The target is a bacterial histidine kinase: MSVNELDKLIKDIVVLATELKNKFTHEVSAPVNYACIFAQKQEEYEDLIRAAARLDTVIMEMTNGLLFELAGIETMSGTLKLLKIRQPDPTRPERGYADFTVADFSGFKQAYLNKTGFKLIVRPQLKMEMIELM

The starting binder is an antibody Fv (heavy chain H:, light chain L:, each numbered sequentially; target residues carry no prefix): VH: EVQLVQSGAEVKKPGESLKISCKGSGYSLKYQFIGWVRQMPGKGLEWMGIIDVGDSDTRYSPSFQGQVTISADKSISTAYLQWSSLKASDTAMYYCARLDWEEGALDFWGQGTLVTVSS VL: DIQMTQSPSSLSASVGDRVTITCRASQSVYNELNWYQQKPGKAPKLLIYAASSLRSGVPSRFSGSGSGTDFTLTISSLQPEDFATYYCQQNQSLPLTFGQGTKVEVK

Structure prediction before any mutation:
Amino acid sequence: MSVNELDKLIKDIVVLATELKNKFTHEVSAPVNYACIFAQKQEEYEDLIRAAARLDTVIMEMTNGLLFELAGIETMSGTLKLLKIRQPDPTRPERGYADFTVADFSGFKQAYLNKTGFKLIVRPQLKMEMIELM
Amino acid sequence: EVQLVQSGAEVKKPGESLKISCKGSGYSLKYQFIGWVRQMPGKGLEWMGIIDVGDSDTRYSPSFQGQVTISADKSISTAYLQWSSLKASDTAMYYCARLDWEEGALDFWGQGTLVTVSS
Amino acid sequence: DIQMTQSPSSLSASVGDRVTITCRASQSVYNELNWYQQKPGKAPKLLIYAASSLRSGVPSRFSGSGSGTDFTLTISSLQPEDFATYYCQQNQSLPLTFGQGTKVEVK
């Protein structure tokens, strides 16, 4: 897989995630802060890792993949600086996802947490909460 | 490959100070979260606290608040656990472990540092 | 504090047996439940996160189930290398807490 093919895949994932966010929330200006590619098989995982390593350095090995710090990829929702490439998981058929920064998270939480498709994820050790739109 | 390498075993007397270390190899720890876990002889695991190595933000279990200091030096990819005055009850194995912030699990562990405090 | 109670405290089993270990939380932890394996003199290893997700490289004979307050770790066919102590751990609320452990001995 070439670096250009990887770049296109990342941008396509961010497009789809941005469209989902804009369809179901009012956070149309929220910038992207993180994207994840789901490898569909082990061979693809290894190809993706090799392509990503030619762009930038691995900064973290995670439970189920590798996290890369990017110089920056310009997407429709801002500059992407963090990319995870995740090992194959047959329970997750999607190609990837992206996360966005919400300026008023408390207000966002109050407005959307009771709606279908929104799920609260807590990380209490880190003073961090996230809301997943499914 | 991430590995966490801890400093060697310590034999101390009550009242002495001690600082033990946890150094990352493979990848830098400056973007990572390192927790400390105590295991007293023959006992289970106890969460002591965690540090964000990047900005030194630290959280303690109430049981360990004021009893130990957790710190880090991101420039050498090292986290620390420190006592100003050891007690015999501090005799235990101490592990450092990396928190995967996305999955919420301690996925890489150091080999442990045995601390023995006796008169 | 959320108390985590494991059952049994220890068990003996033969190679090939199905082994079941339970973990009960004193209040709901949703799916924020991890399982660790620890062999004598060694650091714990993560087996399962988010109640049921296997860590990469963990054999498929290990599985986790449950949500809320009641969780189960299952080893479908015990192997000699599975002799160890197993701990559950909740990640829902501070302080983070572990179960007291379950020692699995090969009969």

All structures and outcomes here come from prediction rather than measurement.

## Candidate 1

The predicted effect of H:D100N with H:D107R on binding is negative. In the starting design, which serves as the first template, both CDR-H3 aspartates hydrogen-bond to the side chain and backbone of target Thr63, and H:Asp100 also lies against Met62. The mutant cannot be placed reliably, and neither mutation can be blamed alone.

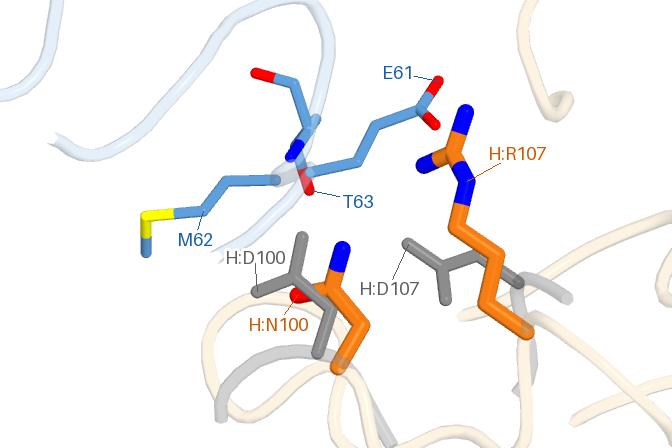
H:D100N and H:D107R near Glu61, Met62 and Thr63, with old side chains gray, new ones orange and target residues blue. Dashes in these pictures mark polar contacts in a single prediction; the text goes by what most predictions agree on, which may be fewer bonds.

## Candidate 2

For H:E102W, the direction of predicted binding is downward. In CDR-H3, H:Glu102 forms a salt bridge with Lys84 and hydrogen-bonds to Tyr34 and Tyr97. The mutant's pose is uncertain, but an indole may be too bulky for this polar site.

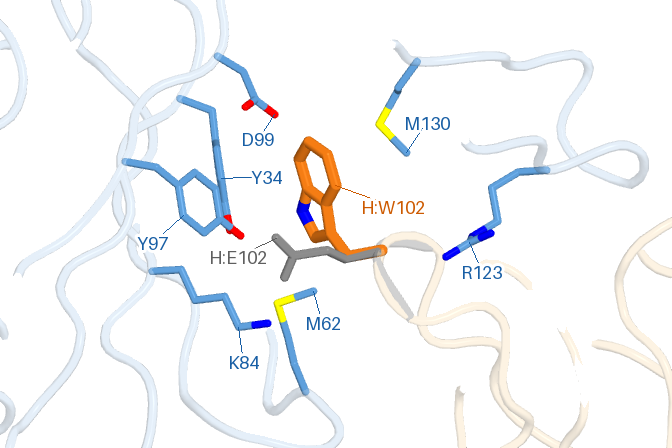
H:E102W with target Tyr34, Lys84, Tyr97 and Arg123.

## Candidate 3

When H:D100W and H:G104D enter CDR-H3, predicted affinity holds, and the template is retained. H:Trp100 gives up the Thr63 hydrogen bonds and rests against Met62, Thr63 and Asn64. Whereas H:Gly104 only grazes Arg123, H:Asp104 packs against it and hydrogen-bonds to Gln125. The added contacts may offset the lost bonds.

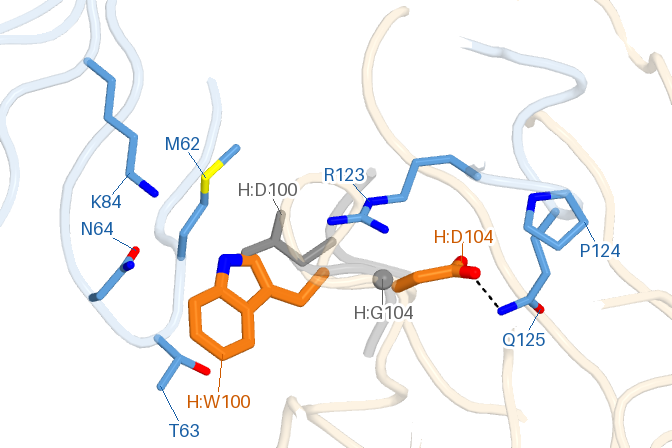
H:D100W and H:G104D with target Met62, Thr63, Asn64, Arg123 and Gln125.

## Candidate 4

H:D100H has a negative effect on modelled binding. No dependable structure emerges, but a largely neutral imidazole probably substitutes poorly for a carboxylate that accepts hydrogen bonds from Thr63.

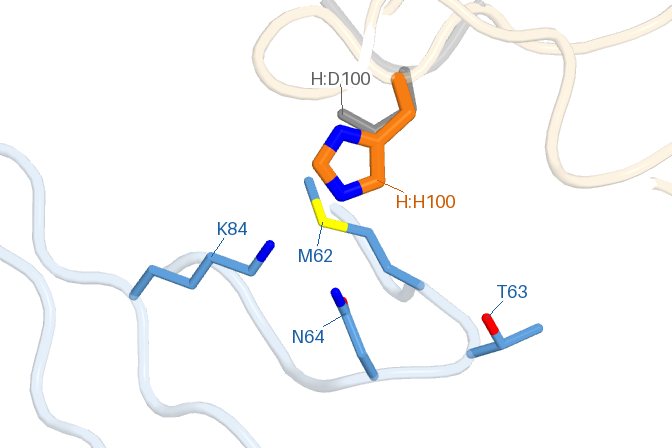
H:D100H beside target Met62, Thr63, Asn64 and Lys84.

## Candidate 5

With H:D100I, predicted binding moves downward. The new contacts are unresolved. Isoleucine might preserve packing with Met62, but its hydrocarbon side chain cannot reproduce the aspartate's bonds to Thr63.

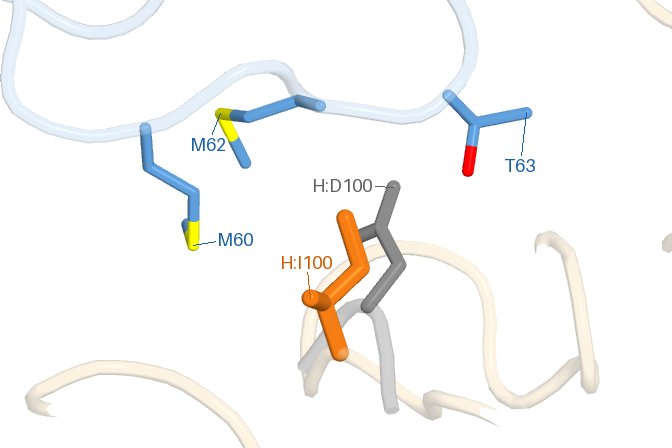
H:D100I beside target Met60, Met62 and Thr63.

## Candidate 6

When H:R98Y is introduced at the base of CDR-H3, expected affinity holds. The arginine hydrogen-bonds to the Glu61 backbone, whereas the tyrosine finds no lasting partner on the target. H:Asp107 also loses its bond to the Thr63 backbone. The contacts do not explain why these losses are tolerated, and the template keeps arginine.

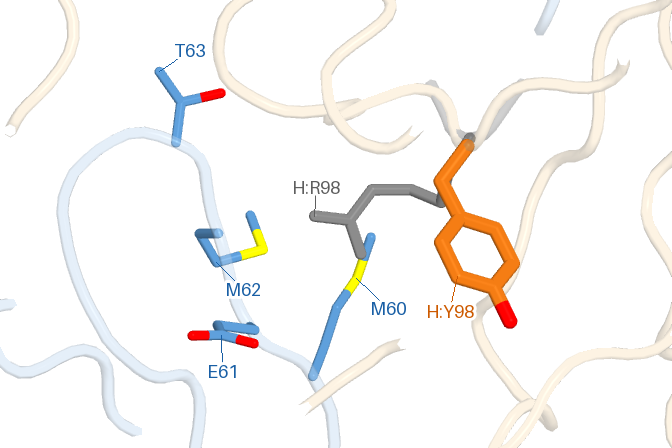
H:R98Y alongside target Met60, Glu61, Met62 and Thr63.

## Candidate 7

The computed effect of H:D100T on binding is negative. Threonine is small and polar, yet it yields no trustworthy pose. Polarity alone therefore seems insufficient to replace aspartate opposite Thr63, where the charge or geometry of the carboxylate may matter.

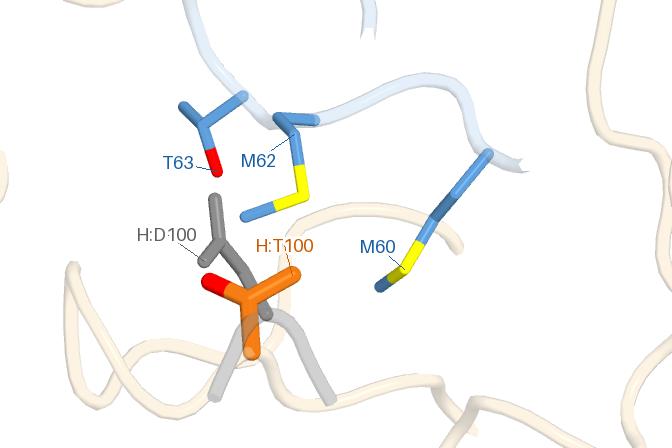
H:D100T near target Met60, Met62 and Thr63.

## Candidate 8

For H:R59K in CDR-H2, predicted binding shifts in neither direction. Both side chains lie against Lys127 and place a positive charge near it, so any repulsion presumably persists. Elsewhere, the L:Ser56 hydrogen bond to Gln87 disappears. The mutation is not adopted.

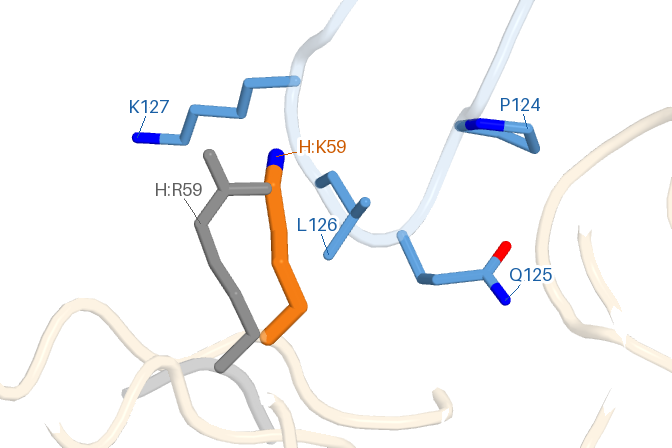
H:R59K with target Pro124, Gln125, Leu126 and Lys127.

## Candidate 9

When H:E103S is placed in CDR-H3, predicted affinity falls. H:Glu103 forms salt bridges with Lys84 and Arg86 and hydrogen-bonds to Asn64. The mutant's arrangement is uncertain, but serine lacks both the charge and the reach of glutamate, a likely disadvantage at this basic patch.

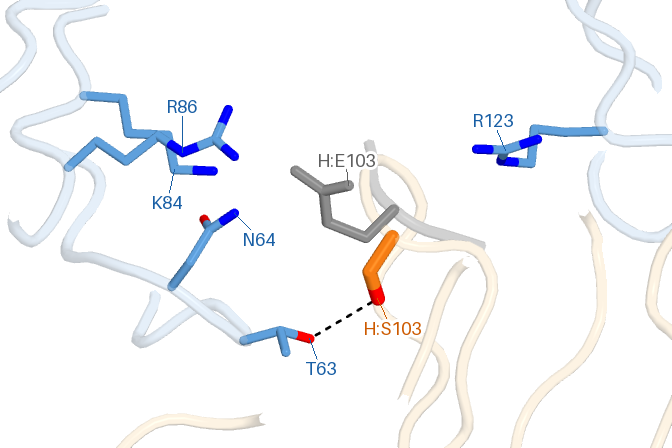
H:E103S with target Asn64, Lys84 and Arg86.

## Candidate 10

The effect of H:L99Q on predicted binding is positive, and this candidate becomes the template. In CDR-H3, H:Leu99 contacts Gln125 and Leu126, while glutamine keeps only Gln125. H:Asp57 gains packing with Lys127, as does H:Arg59 with Gln125, but hydrogen bonds are lost between the H:Trp101 backbone and Arg123 and between L:Asn91 and Gln125. This mixed exchange does not clearly explain the gain.

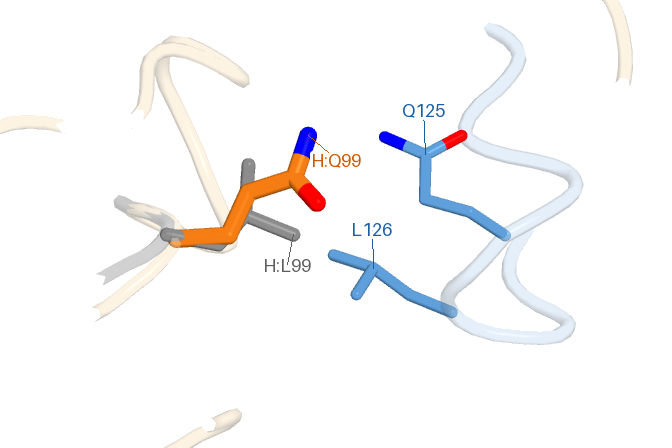
H:L99Q beside target Gln125 and Leu126.

## Candidate 11

With H:D100L, predicted binding moves sharply downward from the new template. Leucine resembles aspartate in shape, but its side chain cannot accept hydrogen bonds. Although the complex is not modelled reliably, the result again suggests that the bonds to Thr63 are costly to lose.

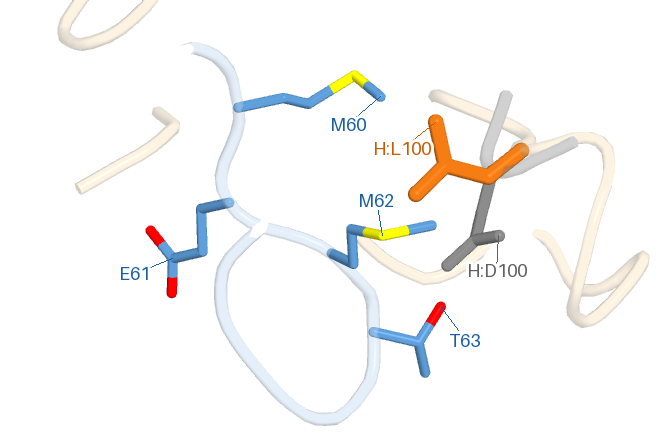
H:D100L near target Met60, Glu61, Met62 and Thr63.

## Candidate 12

When H:I50S is made in CDR-H2, computed affinity holds. Isoleucine packs against Gln125, which serine scarcely reaches. H:Trp47 also loses its Gln125 contact, while H:Tyr31 gains one with Met60. This packing around Gln125 appears dispensable, and the template is unchanged.

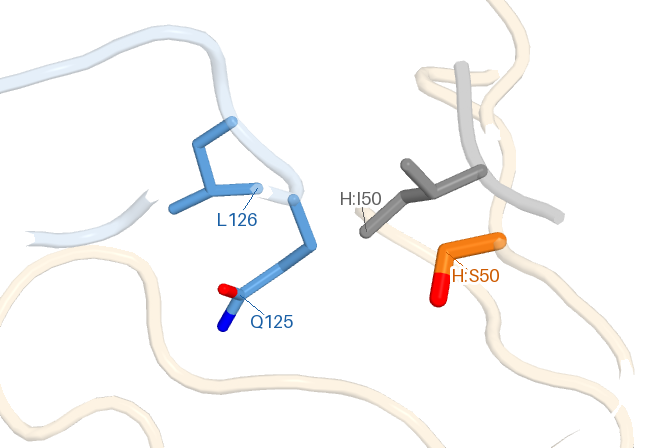
H:I50S near target Gln125 and Leu126.

## Candidate 13

The predicted effect of L:S56Y on binding is neutral. In the current template, this CDR-L2 serine only brushes Gln87. Tyrosine settles against that residue and hydrogen-bonds to Gln42, but these contacts may merely replace interactions with water. Serine is retained.

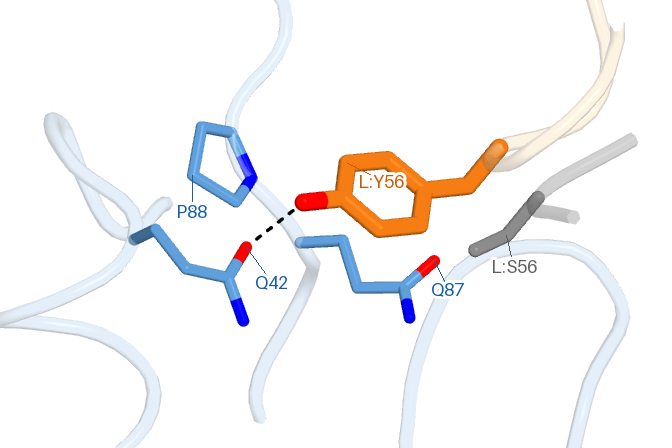
L:S56Y with target Gln42, Gln87 and Pro88.

## Candidate 14

For L:N91S with L:L94A, both in CDR-L3, modelled binding stays level. Either residue at L:91 makes only marginal contact with Val122, Arg123 and Gln125. Alanine gives up most of the packing of L:Leu94 against Pro124 and Gln125, suggesting that this patch contributes little. Neither mutation is carried forward.

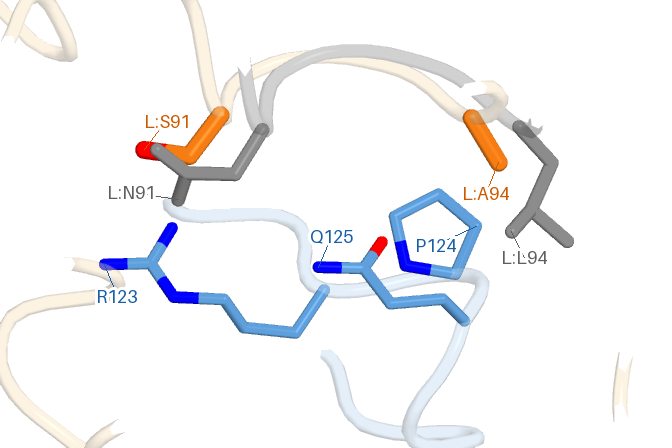
L:N91S and L:L94A near target Arg123, Pro124 and Gln125.

## Candidate 15

When H:Q99F and H:E102T are introduced together, predicted affinity rises, and both join the template. H:Phe99 packs against Gln125, as glutamine does. H:Thr102 trades the glutamate's Lys84 salt bridge and its hydrogen bonds to Tyr34, Tyr97 and Arg123 for packing and a hydrogen bond with Lys84, while staying against Tyr34.

Nearby, H:Trp101 gains contact with Leu82 and recovers its backbone bond to Arg123. A compact residue at H:102 may let the loop seat better, although the two mutations' contributions cannot be separated.

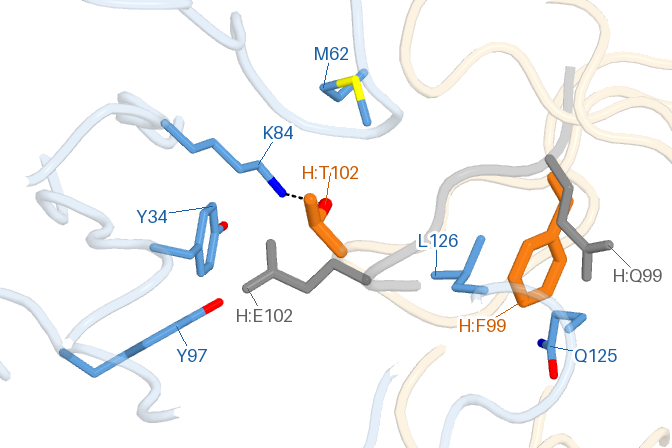
H:Q99F and H:E102T with target Tyr34, Lys84, Tyr97 and Gln125.

## Candidate 16

With the framework mutation L:Y49L, predicted binding moves sharply upward, and the mutation is kept. L:Tyr49 lies against Thr63 and Asn64 and hydrogen-bonds to the latter, whereas leucine contacts only Thr63. H:Glu103 also leaves Asn64 and packs against Thr63, and L:Ser52 gains packing and a hydrogen bond with Thr91. Since leucine itself makes less contact, the benefit may come from removing a ring that holds CDR-L2 away from the target.

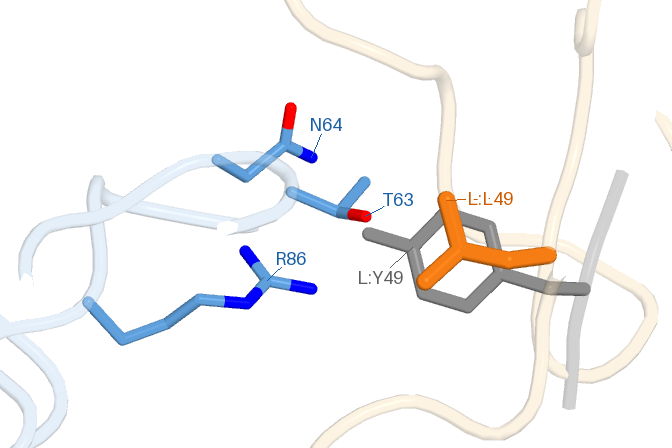
L:Y49L with target Thr63, Asn64 and Arg86.

## Final design

The best design is candidate 16: VH: EVQLVQSGAEVKKPGESLKISCKGSGYSLKYQFIGWVRQMPGKGLEWMGIIDVGDSDTRYSPSFQGQVTISADKSISTAYLQWSSLKASDTAMYYCARFDWTEGALDFWGQGTLVTVSS VL: DIQMTQSPSSLSASVGDRVTITCRASQSVYNELNWYQQKPGKAPKLLILAASSLRSGVPSRFSGSGSGTDFTLTISSLQPEDFATYYCQQNQSLPLTFGQGTKVEVK

It differs from the start by H:L99F, H:E102T and L:Y49L. Its interface is modelled with confidence, and its predicted binding is far better than that of the starting Fv.

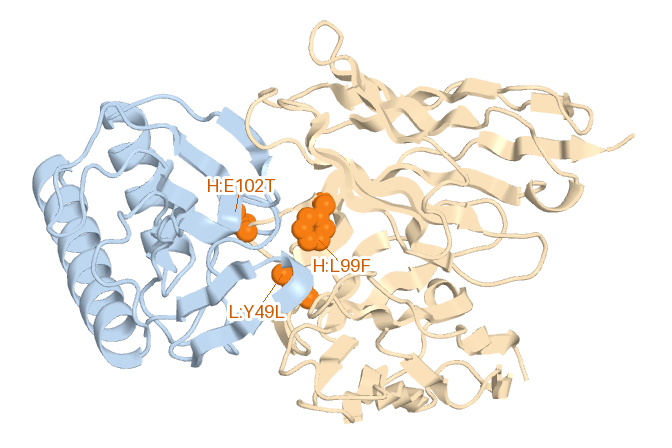
The final complex, with the target pale blue, the binder pale orange and side chains that differ from the start as orange spheres.

## What the target wants from a binder

The predictions favor an acidic CDR-H3 anchored on Thr63 and the basic pair Lys84 and Arg86. H:Asp100 and H:Asp107 bond to the side chain and backbone of Thr63, while H:Glu103 supplies the salt bridges. Histidine, isoleucine, threonine and especially leucine are disfavored at H:100, as is serine at H:103. Tryptophan at H:100 is tolerated alongside H:G104D but is untested alone, and the role of H:Asp107 is likewise not isolated.

Beside Tyr34 and Lys84, the favored design has H:Trp101 followed by a small, polar threonine at H:102, in combination with phenylalanine at H:99. A negative charge at H:102 appears unnecessary in that setting, but tryptophan there is best avoided.

At L:49, the predictions strongly prefer leucine to tyrosine against Thr63. In the final model, neighboring CDR-L2 residues hydrogen-bond to Asn64, Gln87, Asp89 and Thr91. Salt bridges from H:Lys30 to Glu69 and from L:Glu32 to Arg123 are also present, though untested by mutation. The substitutions tried at H:50, H:59, H:98, L:56, L:91 and L:94 leave predicted binding about the same, so these positions appear more permissive than the acidic core.